Client: The target is a DUF3253 domain-containing protein from Actinomycetes, and the binder is a nanobody.

Target sequence: MPDRLRAAILALVFARGEGGSCCPSDAARALADEWRPLLPRARELARELARAGEVRLTQGNRSLDPDGEWAGPIRIRPAGDAHG

Starting design: EVQLVESGGGLVQPGRSLTLSCAASGFTISDYHMGWYRQAPGKQRELVAAIFDDVGVLADSVKGRFTISRDNAKNSIYLQMNSLRPEDTALYYCAAGERKRGGVKYWGQGTQVTVSS

Modelled complex:
Amino acid sequence: MPDRLRAAILALVFARGEGGSCCPSDAARALADEWRPLLPRARELARELARAGEVRLTQGNRSLDPDGEWAGPIRIRPAGDAHG
Amino acid sequence: EVQLVESGGGLVQPGRSLTLSCAASGFTISDYHMGWYRQAPGKQRELVAAIFDDVGVLADSVKGRFTISRDNAKNSIYLQMNSLRPEDTALYYCAAGERKRGGVKYWGQGTQVTVSS
Repeated sequence: MPDRLRAAILALVFARGEGGSCCPSDAARALADEWRPLLPRARELARELARAGEVRLTQGNRSLDPDGEWAGPIRIRPAGDAHG
Repeated sequence: EVQLVESGGGLVQPGRSLTLSCAASGFTISDYHMGWYRQAPGKQRELVAAIFDDVGVLADSVKGRFTISRDNAKNSIYLQMNSLRPEDTALYYCAAGERKRGGVKYWGQGTQVTVSS
């Protein structure tokens, strides 16, 4: 389940491209009809992916430190937003 | 040298099906996010479907009709397109991006899908 949830986060973030984002619930919903129990794991995986430099986390206009403390809804975005 | 080569496009009647294939060379698809995009004349290129680690996501306009899959042994991804409609007419591109960077890094040349009576 965690490997599939990680993959769903990555697929959604890159599918939505620059300027796009997803929240942890989007990834959970992609995998299960009963998705709410997956939310704590999805948030943890988002943090792990951000630590690895694969995504970045935001709230409003702020970038979040993946090792910091933050509460409330987050958005998961591509780590590199540069257009080529 | 990296290449993405699409195939399987063609002219079909509404309601019929097509399967698009994209063979990748020069990299291993299991390390990349991959997807299908399409562009109709006069429109912007839009996401159709994306896949990573066998987890697919679909654009709302094609949910329930299209399916994305991959075959790591053949280093290929596929788009199964069922119940085709005239509005699906477009040039379909295979695309790949590195997992640590956003956006598409490699594009295929595209395969034309035309849905018309």

How does the starting design sit on the target?

Consultant: Every structure and binding effect I describe is computed, not measured. Numbering runs sequentially along each chain, without an antibody scheme.

The binder lies against a largely nonpolar target helix. In CDR2, Val55 rests on the target's Arg4, Ala7 and Ala8, Phe52 on Ala7, Leu10 and Ala11, and Val57 on Ala11 and Leu12. His33 in CDR1 meets target Phe14, and framework Leu47 covers target Ala15. From CDR3, Arg99 forms a salt bridge with target Glu54.

Client: What happens with Asp53 to Asn in CDR2, together with Gly102 to Ser in CDR3?

Consultant: The candidate scores about level with the starting design, which stays in place. Residue 53 only grazes target Ala7, with or without its charge. Ser102 settles against target Pro78, where glycine brushes Phe14 and Pro78, but that brings no evident net gain.

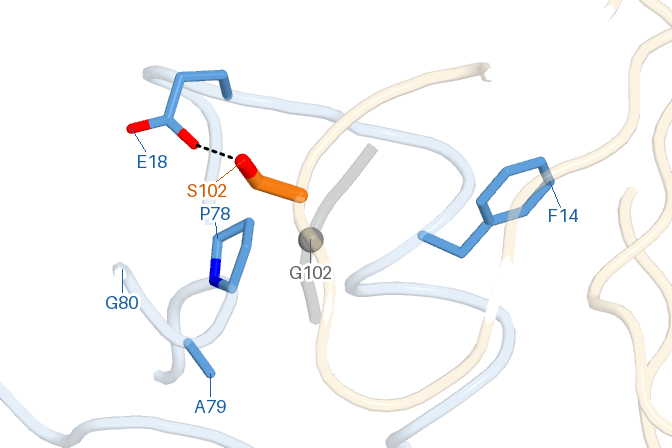
Gly102 to Ser near target Phe14, Glu18 and Pro78, with old side chains gray, new ones orange and target residues blue. In every panel, a dashed line is a polar contact in that particular model; a bond that most other predictions lack is treated as absent in the text.

Client: And Gly103 to Asn, in CDR3?

Consultant: That is predicted to improve binding, giving a new best design so far. Glycine hardly reaches target Phe14, whereas Asn103 lies against target Glu18. Binder Lys100 also gains contact with target Gly53 and backbone hydrogen bonds to Ala79 and Gly80. Replacing a flexible glycine may steady the loop in a shape that allows this pairing.

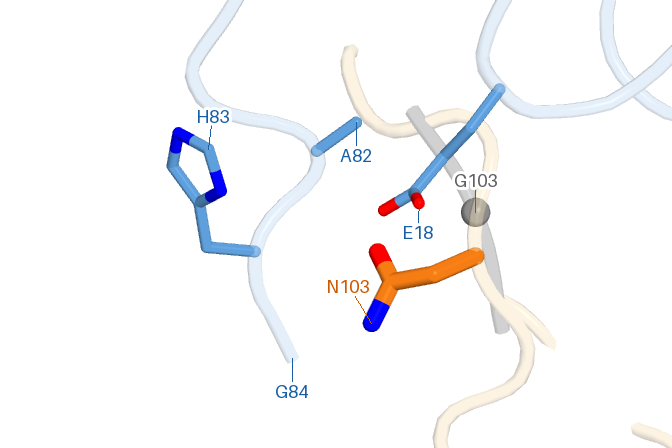
Gly103 to Asn, with target Glu18, Ala82, His83 and Gly84.

Client: What about the binder's Asp54 to Tyr, in CDR2?

Consultant: It scores below the best design so far, so aspartate stays. Asp54 skims target Arg4, while the tyrosine finds no lasting partner, and binder Asn103 loses its contact with target Glu18. A negative charge near the arginine may help even without a close pairing.

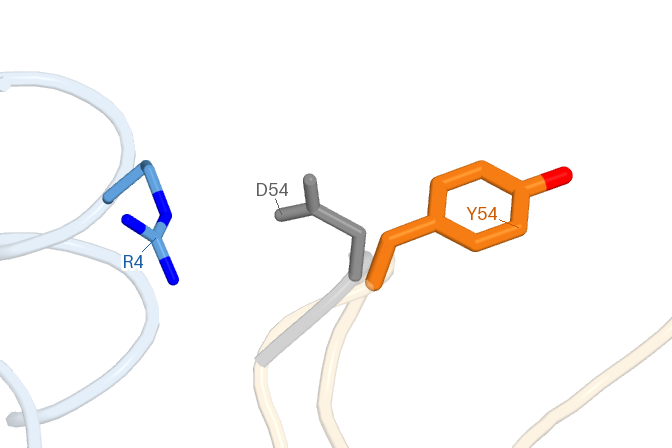
Asp54 to Tyr, beside target Arg4.

Client: How do Gly35 to His in CDR1 and Phe52 to Tyr in CDR2 fare?

Consultant: The modelled interface deteriorates sharply, and neither is kept. Gly35 just brushes target Phe14, whereas His35 presses on Ala15. Tyr52 holds target Leu10 and Ala11 but gives up Ala7. Other contacts appear, including a hydrogen bond from binder Tyr37 to the target's Ala15 backbone, yet Lys100 loses target Gly53 and its bond to Ala79. Added bulk may shift the binder along the helix, though either mutation could be responsible.

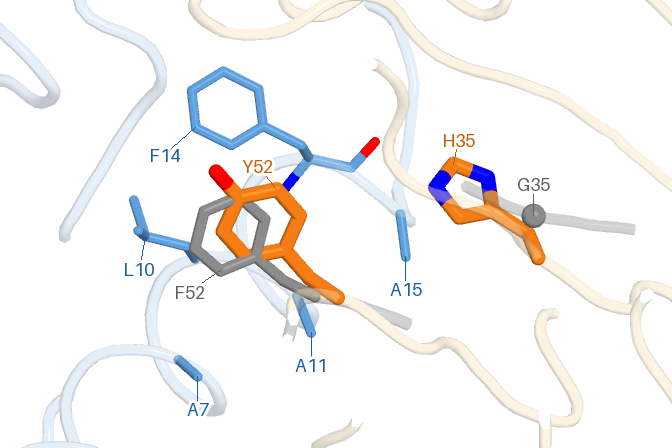
Phe52 to Tyr and Gly35 to His, with target Ala7, Leu10, Ala11, Phe14 and Ala15.

Client: What does Val55 to Tyr do, in CDR2?

Consultant: It is predicted to impair binding severely, so valine remains. Valine fits against target Arg4, Ala7 and Ala8, but with tyrosine the binder cannot be placed reliably, leaving no new contacts to interpret. The alanines probably let the helix come too close to accommodate a large ring.

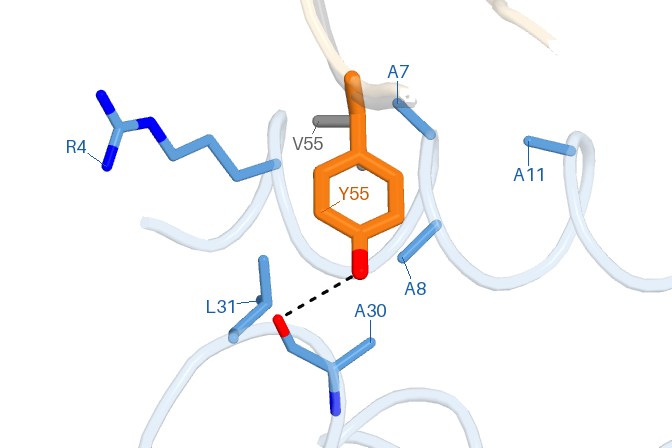
Val55 to Tyr, with target Arg4, Ala7, Ala8, Ala11, Ala30 and Leu31.

Client: And His33 to Ile, in CDR1?

Consultant: This candidate is predicted to bind better and becomes the best design so far, carrying Ile33 with Asn103. Both side chains lie on target Leu10 and Phe14, and the fully nonpolar isoleucine plausibly suits that greasy patch better than a polar ring. The gain comes even though binder Ala50 loses target Ala15 and Phe52 loses Ala11.

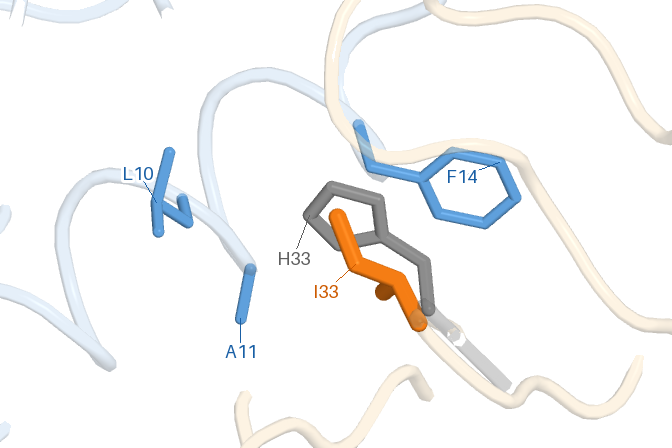
His33 to Ile, with target Leu10, Ala11 and Phe14.

Client: Suppose Phe52 to Ile comes with Lys100 to Asn, in CDR3.

Consultant: The pair scores far below the best design so far and is dropped. Ile52 keeps target Ala7 and Leu10 and adds Ala11. Asn100 still touches target Glu54 but lacks lysine's backbone bonds to Ala79 and Gly80, and binder Arg99 loses its salt bridge. The visible damage is in CDR3, although the two mutations' effects cannot be separated.

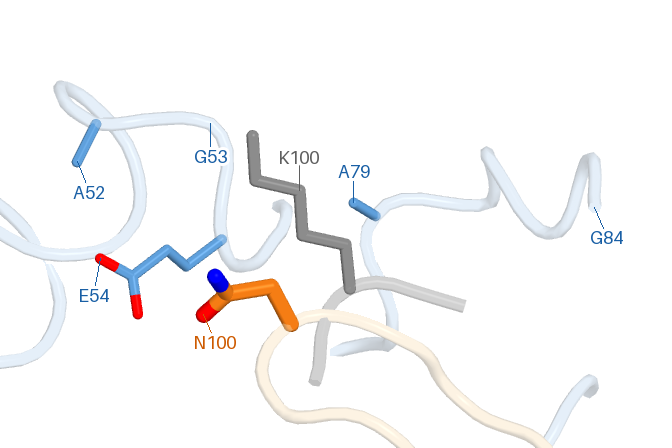
Lys100 to Asn, with target Gly53, Glu54 and Ala79.

Client: What about Val55 to Trp with Gly102 to Leu?

Consultant: Predicted binding is much worse, and neither goes forward. Trp55 retains valine's contacts and extends to target Ala11, Ala30 and Leu31. Leu102 rests on target Val13 and Pro78, where glycine makes only glancing contacts. However, binder Lys100 loses both backbone bonds to the target. Making room for bigger side chains may cost more than the extra contact returns.

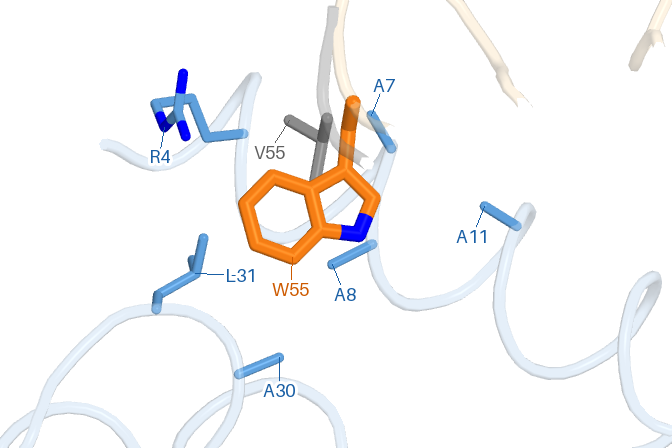
Val55 to Trp, with target Arg4, Ala7, Ala8, Ala11, Ala30 and Leu31.

Client: And Asp53 to Ile with Arg99 to His?

Consultant: The modelled interface deteriorates, so both are set aside. Ile53 sits more fully on target Ala7 than aspartate does, and binder Asp54 gains a salt bridge to target Arg4. His99 touches target Leu10 but offers Glu54 a hydrogen bond in place of the salt bridge, while Lys100 loses its bond to target Ala79. The CDR3 losses seem to outweigh the gains.

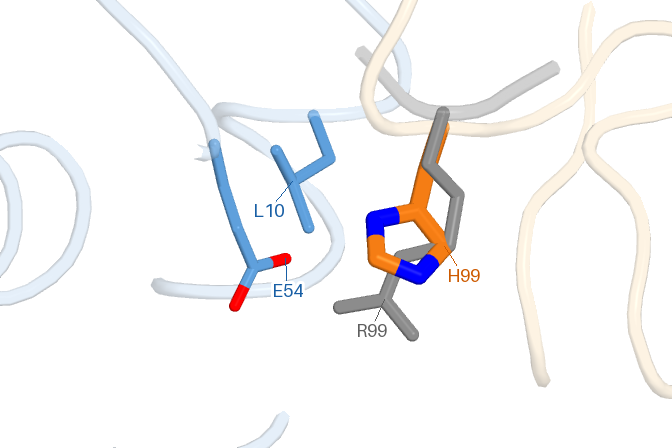
Arg99 to His, with target Leu10 and Glu54.

Client: How does Ile33 to Phe with Val55 to Leu compare?

Consultant: It scores far lower and is not kept. Ile33 on target Leu10 and Phe14, and Val55 on Arg4, Ala7 and Ala8, give way to a complex too uncertain to read. Both replacements are nonpolar but larger, so crowding is a reasonable guess.

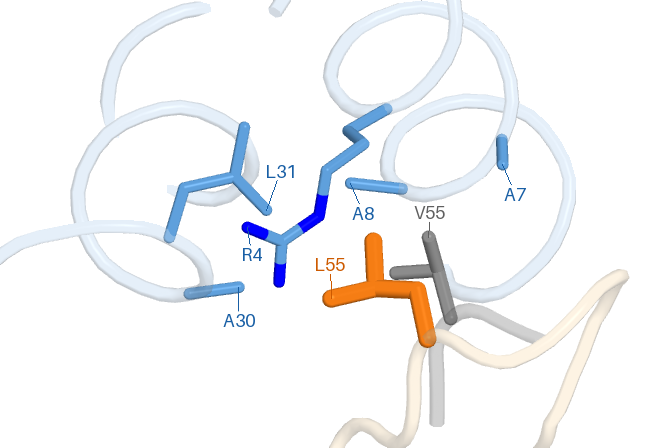
Val55 to Leu, with target Arg4, Ala7, Ala8, Ala30 and Leu31.

Client: What comes of Asn103 to Ile?

Consultant: Predicted binding is essentially unchanged, and asparagine stays. Isoleucine leans on target Glu18 just as asparagine does, suggesting that this contact does not need the amide.

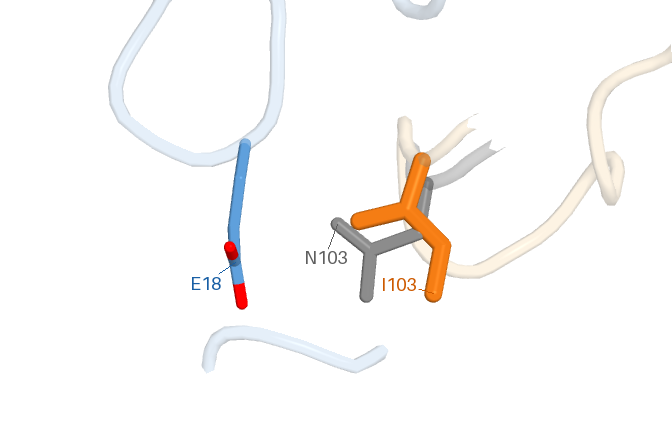
Asn103 to Ile, beside target Glu18.

Client: And Arg101 to Asp with Asn103 to Leu, both in CDR3?

Consultant: The candidate scores about the same, so the best design so far stands. Leu103 keeps the contact with target Glu18. Arg101 only skirts target Pro78 and Gly80, and Asp101 only Pro78, which may be why reversing the charge is tolerated. Binder Ala50 loses target Phe14 with no apparent net cost.

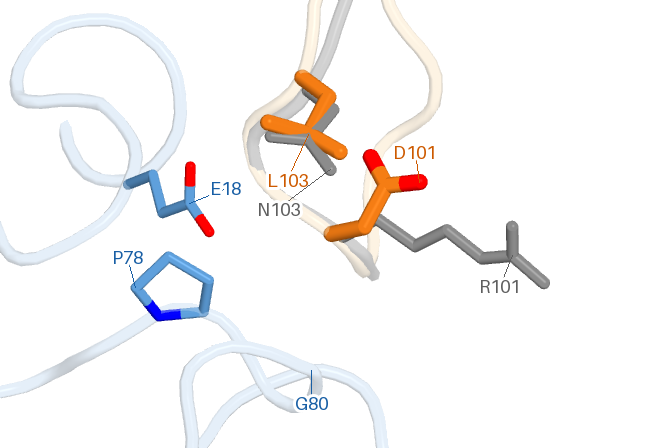
Arg101 to Asp and Asn103 to Leu, with target Glu18, Pro78 and Gly80.

Client: What about Asn103 to Gln?

Consultant: The modelled interface is about as good as before, and Asn103 is retained. Glutamine trades asparagine's firmer contact with target Glu18 for light touches on Phe14 and Glu18. Meanwhile, binder Gly102 gains a backbone hydrogen bond to Glu18, so the changes may cancel.

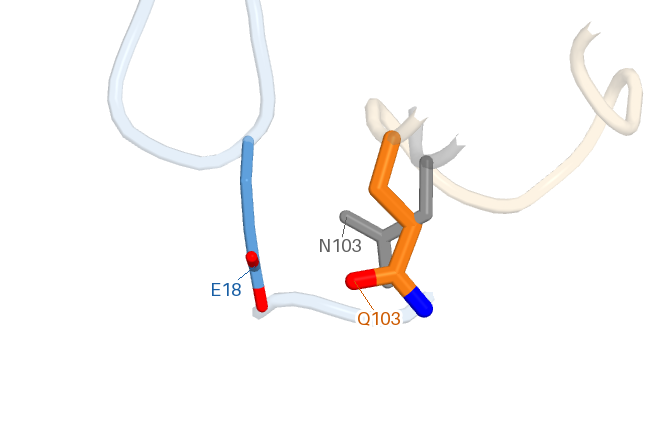
Asn103 to Gln, beside target Glu18.

Client: How do Leu58 to Tyr in CDR2 and Arg101 to Phe fare?

Consultant: Together they are predicted to improve binding, and both join the best design so far. Unlike the loosely placed arginine, Phe101 lies along target Gly80, Asp81 and Ala82, and binder Gly102 gains the backbone bond to target Glu18. Residue 58 has no stable target contact in either form. A flat ring against the target loop is the likelier cause, but no candidate isolates it.

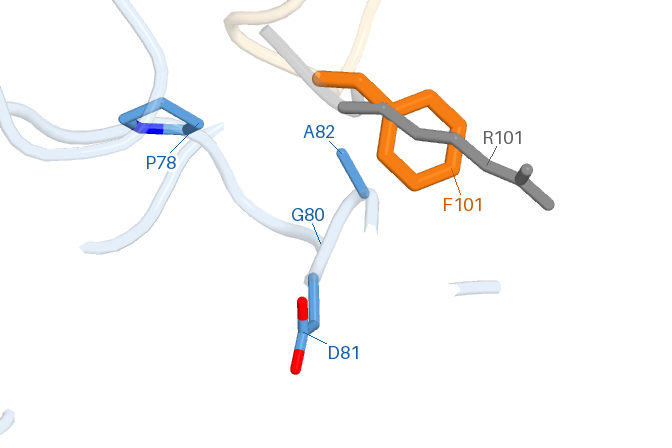
Arg101 to Phe, with target Pro78, Gly80, Asp81 and Ala82.

Client: And Ile33 to Leu with Arg99 to Tyr?

Consultant: That candidate is predicted to bind far worse and is discarded. Leu33 keeps target Phe14 but moves from Leu10 to Ala11, and binder Tyr37 loses Phe14. Tyr99 touches target Leu10 and Glu54 and hydrogen bonds to the latter, but cannot replace arginine's charge. The lost salt bridge and the altered branching at 33 may both contribute.

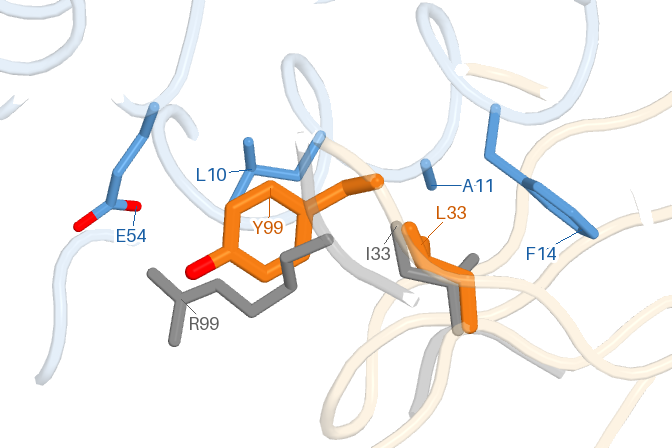
Ile33 to Leu and Arg99 to Tyr, with target Leu10, Ala11, Phe14 and Glu54.

Client: What happens with Phe52 to Asn and Arg99 to Lys?

Consultant: They are predicted to impair binding greatly, and neither is adopted. Asn52 touches target Ala7 and Ala11 and hydrogen bonds to the Ala7 backbone, but loses the ring's contact with Leu10. Lys99 merely grazes Leu10 and makes no salt bridge with target Glu54. Positive charge alone apparently does not secure that pairing, though a polar residue on the nonpolar helix could also explain the drop.

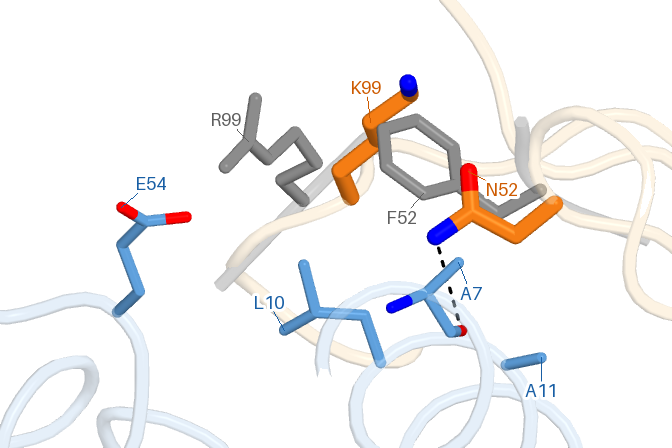
Phe52 to Asn and Arg99 to Lys, with target Ala7, Leu10, Ala11 and Glu54.

Client: Which design comes out best overall?

Consultant: The one carrying His33 to Ile, Leu58 to Tyr, Arg101 to Phe and Gly103 to Asn. It scores far above the start, and its interface is predicted with confidence.

Final design: EVQLVESGGGLVQPGRSLTLSCAASGFTISDYIMGWYRQAPGKQRELVAAIFDDVGVYADSVKGRFTISRDNAKNSIYLQMNSLRPEDTALYYCAAGERKFGNVKYWGQGTQVTVSS

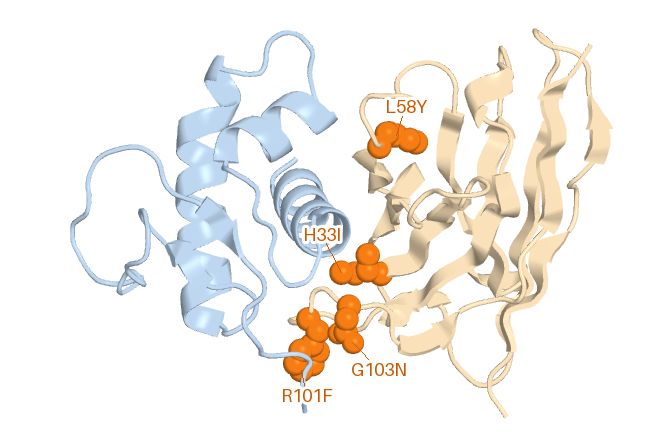
The whole final complex, with the target pale blue, the binder pale orange and side chains that differ from the start as orange spheres.

Client: So what does this target want from a binder?

Consultant: The predictions favor closely fitted nonpolar side chains along the target helix from Arg4 to Ala15: isoleucine at binder position 33, phenylalanine at 52 and a compact valine at 55. The binder's Tyr37, Leu47, Ala50, Val57 and Val104 complete that surface.

In CDR3, they favor Arg99 paired with target Glu54, and backbone bonds from Lys100 to target Ala79 and Gly80 and from Gly102 to Glu18. A ring at 101 probably helps, while 103 accepts several side chains in place of glycine.

They argue against tyrosine at binder positions 54 and 55 and, less certainly because those mutations come in pairs, against other bulky residues at 55, bulk at 35, and replacing Ile33, Phe52, Arg99 or Lys100. Extra contact is not expected to pay when it comes with the loss of CDR3's salt bridge or backbone bonds.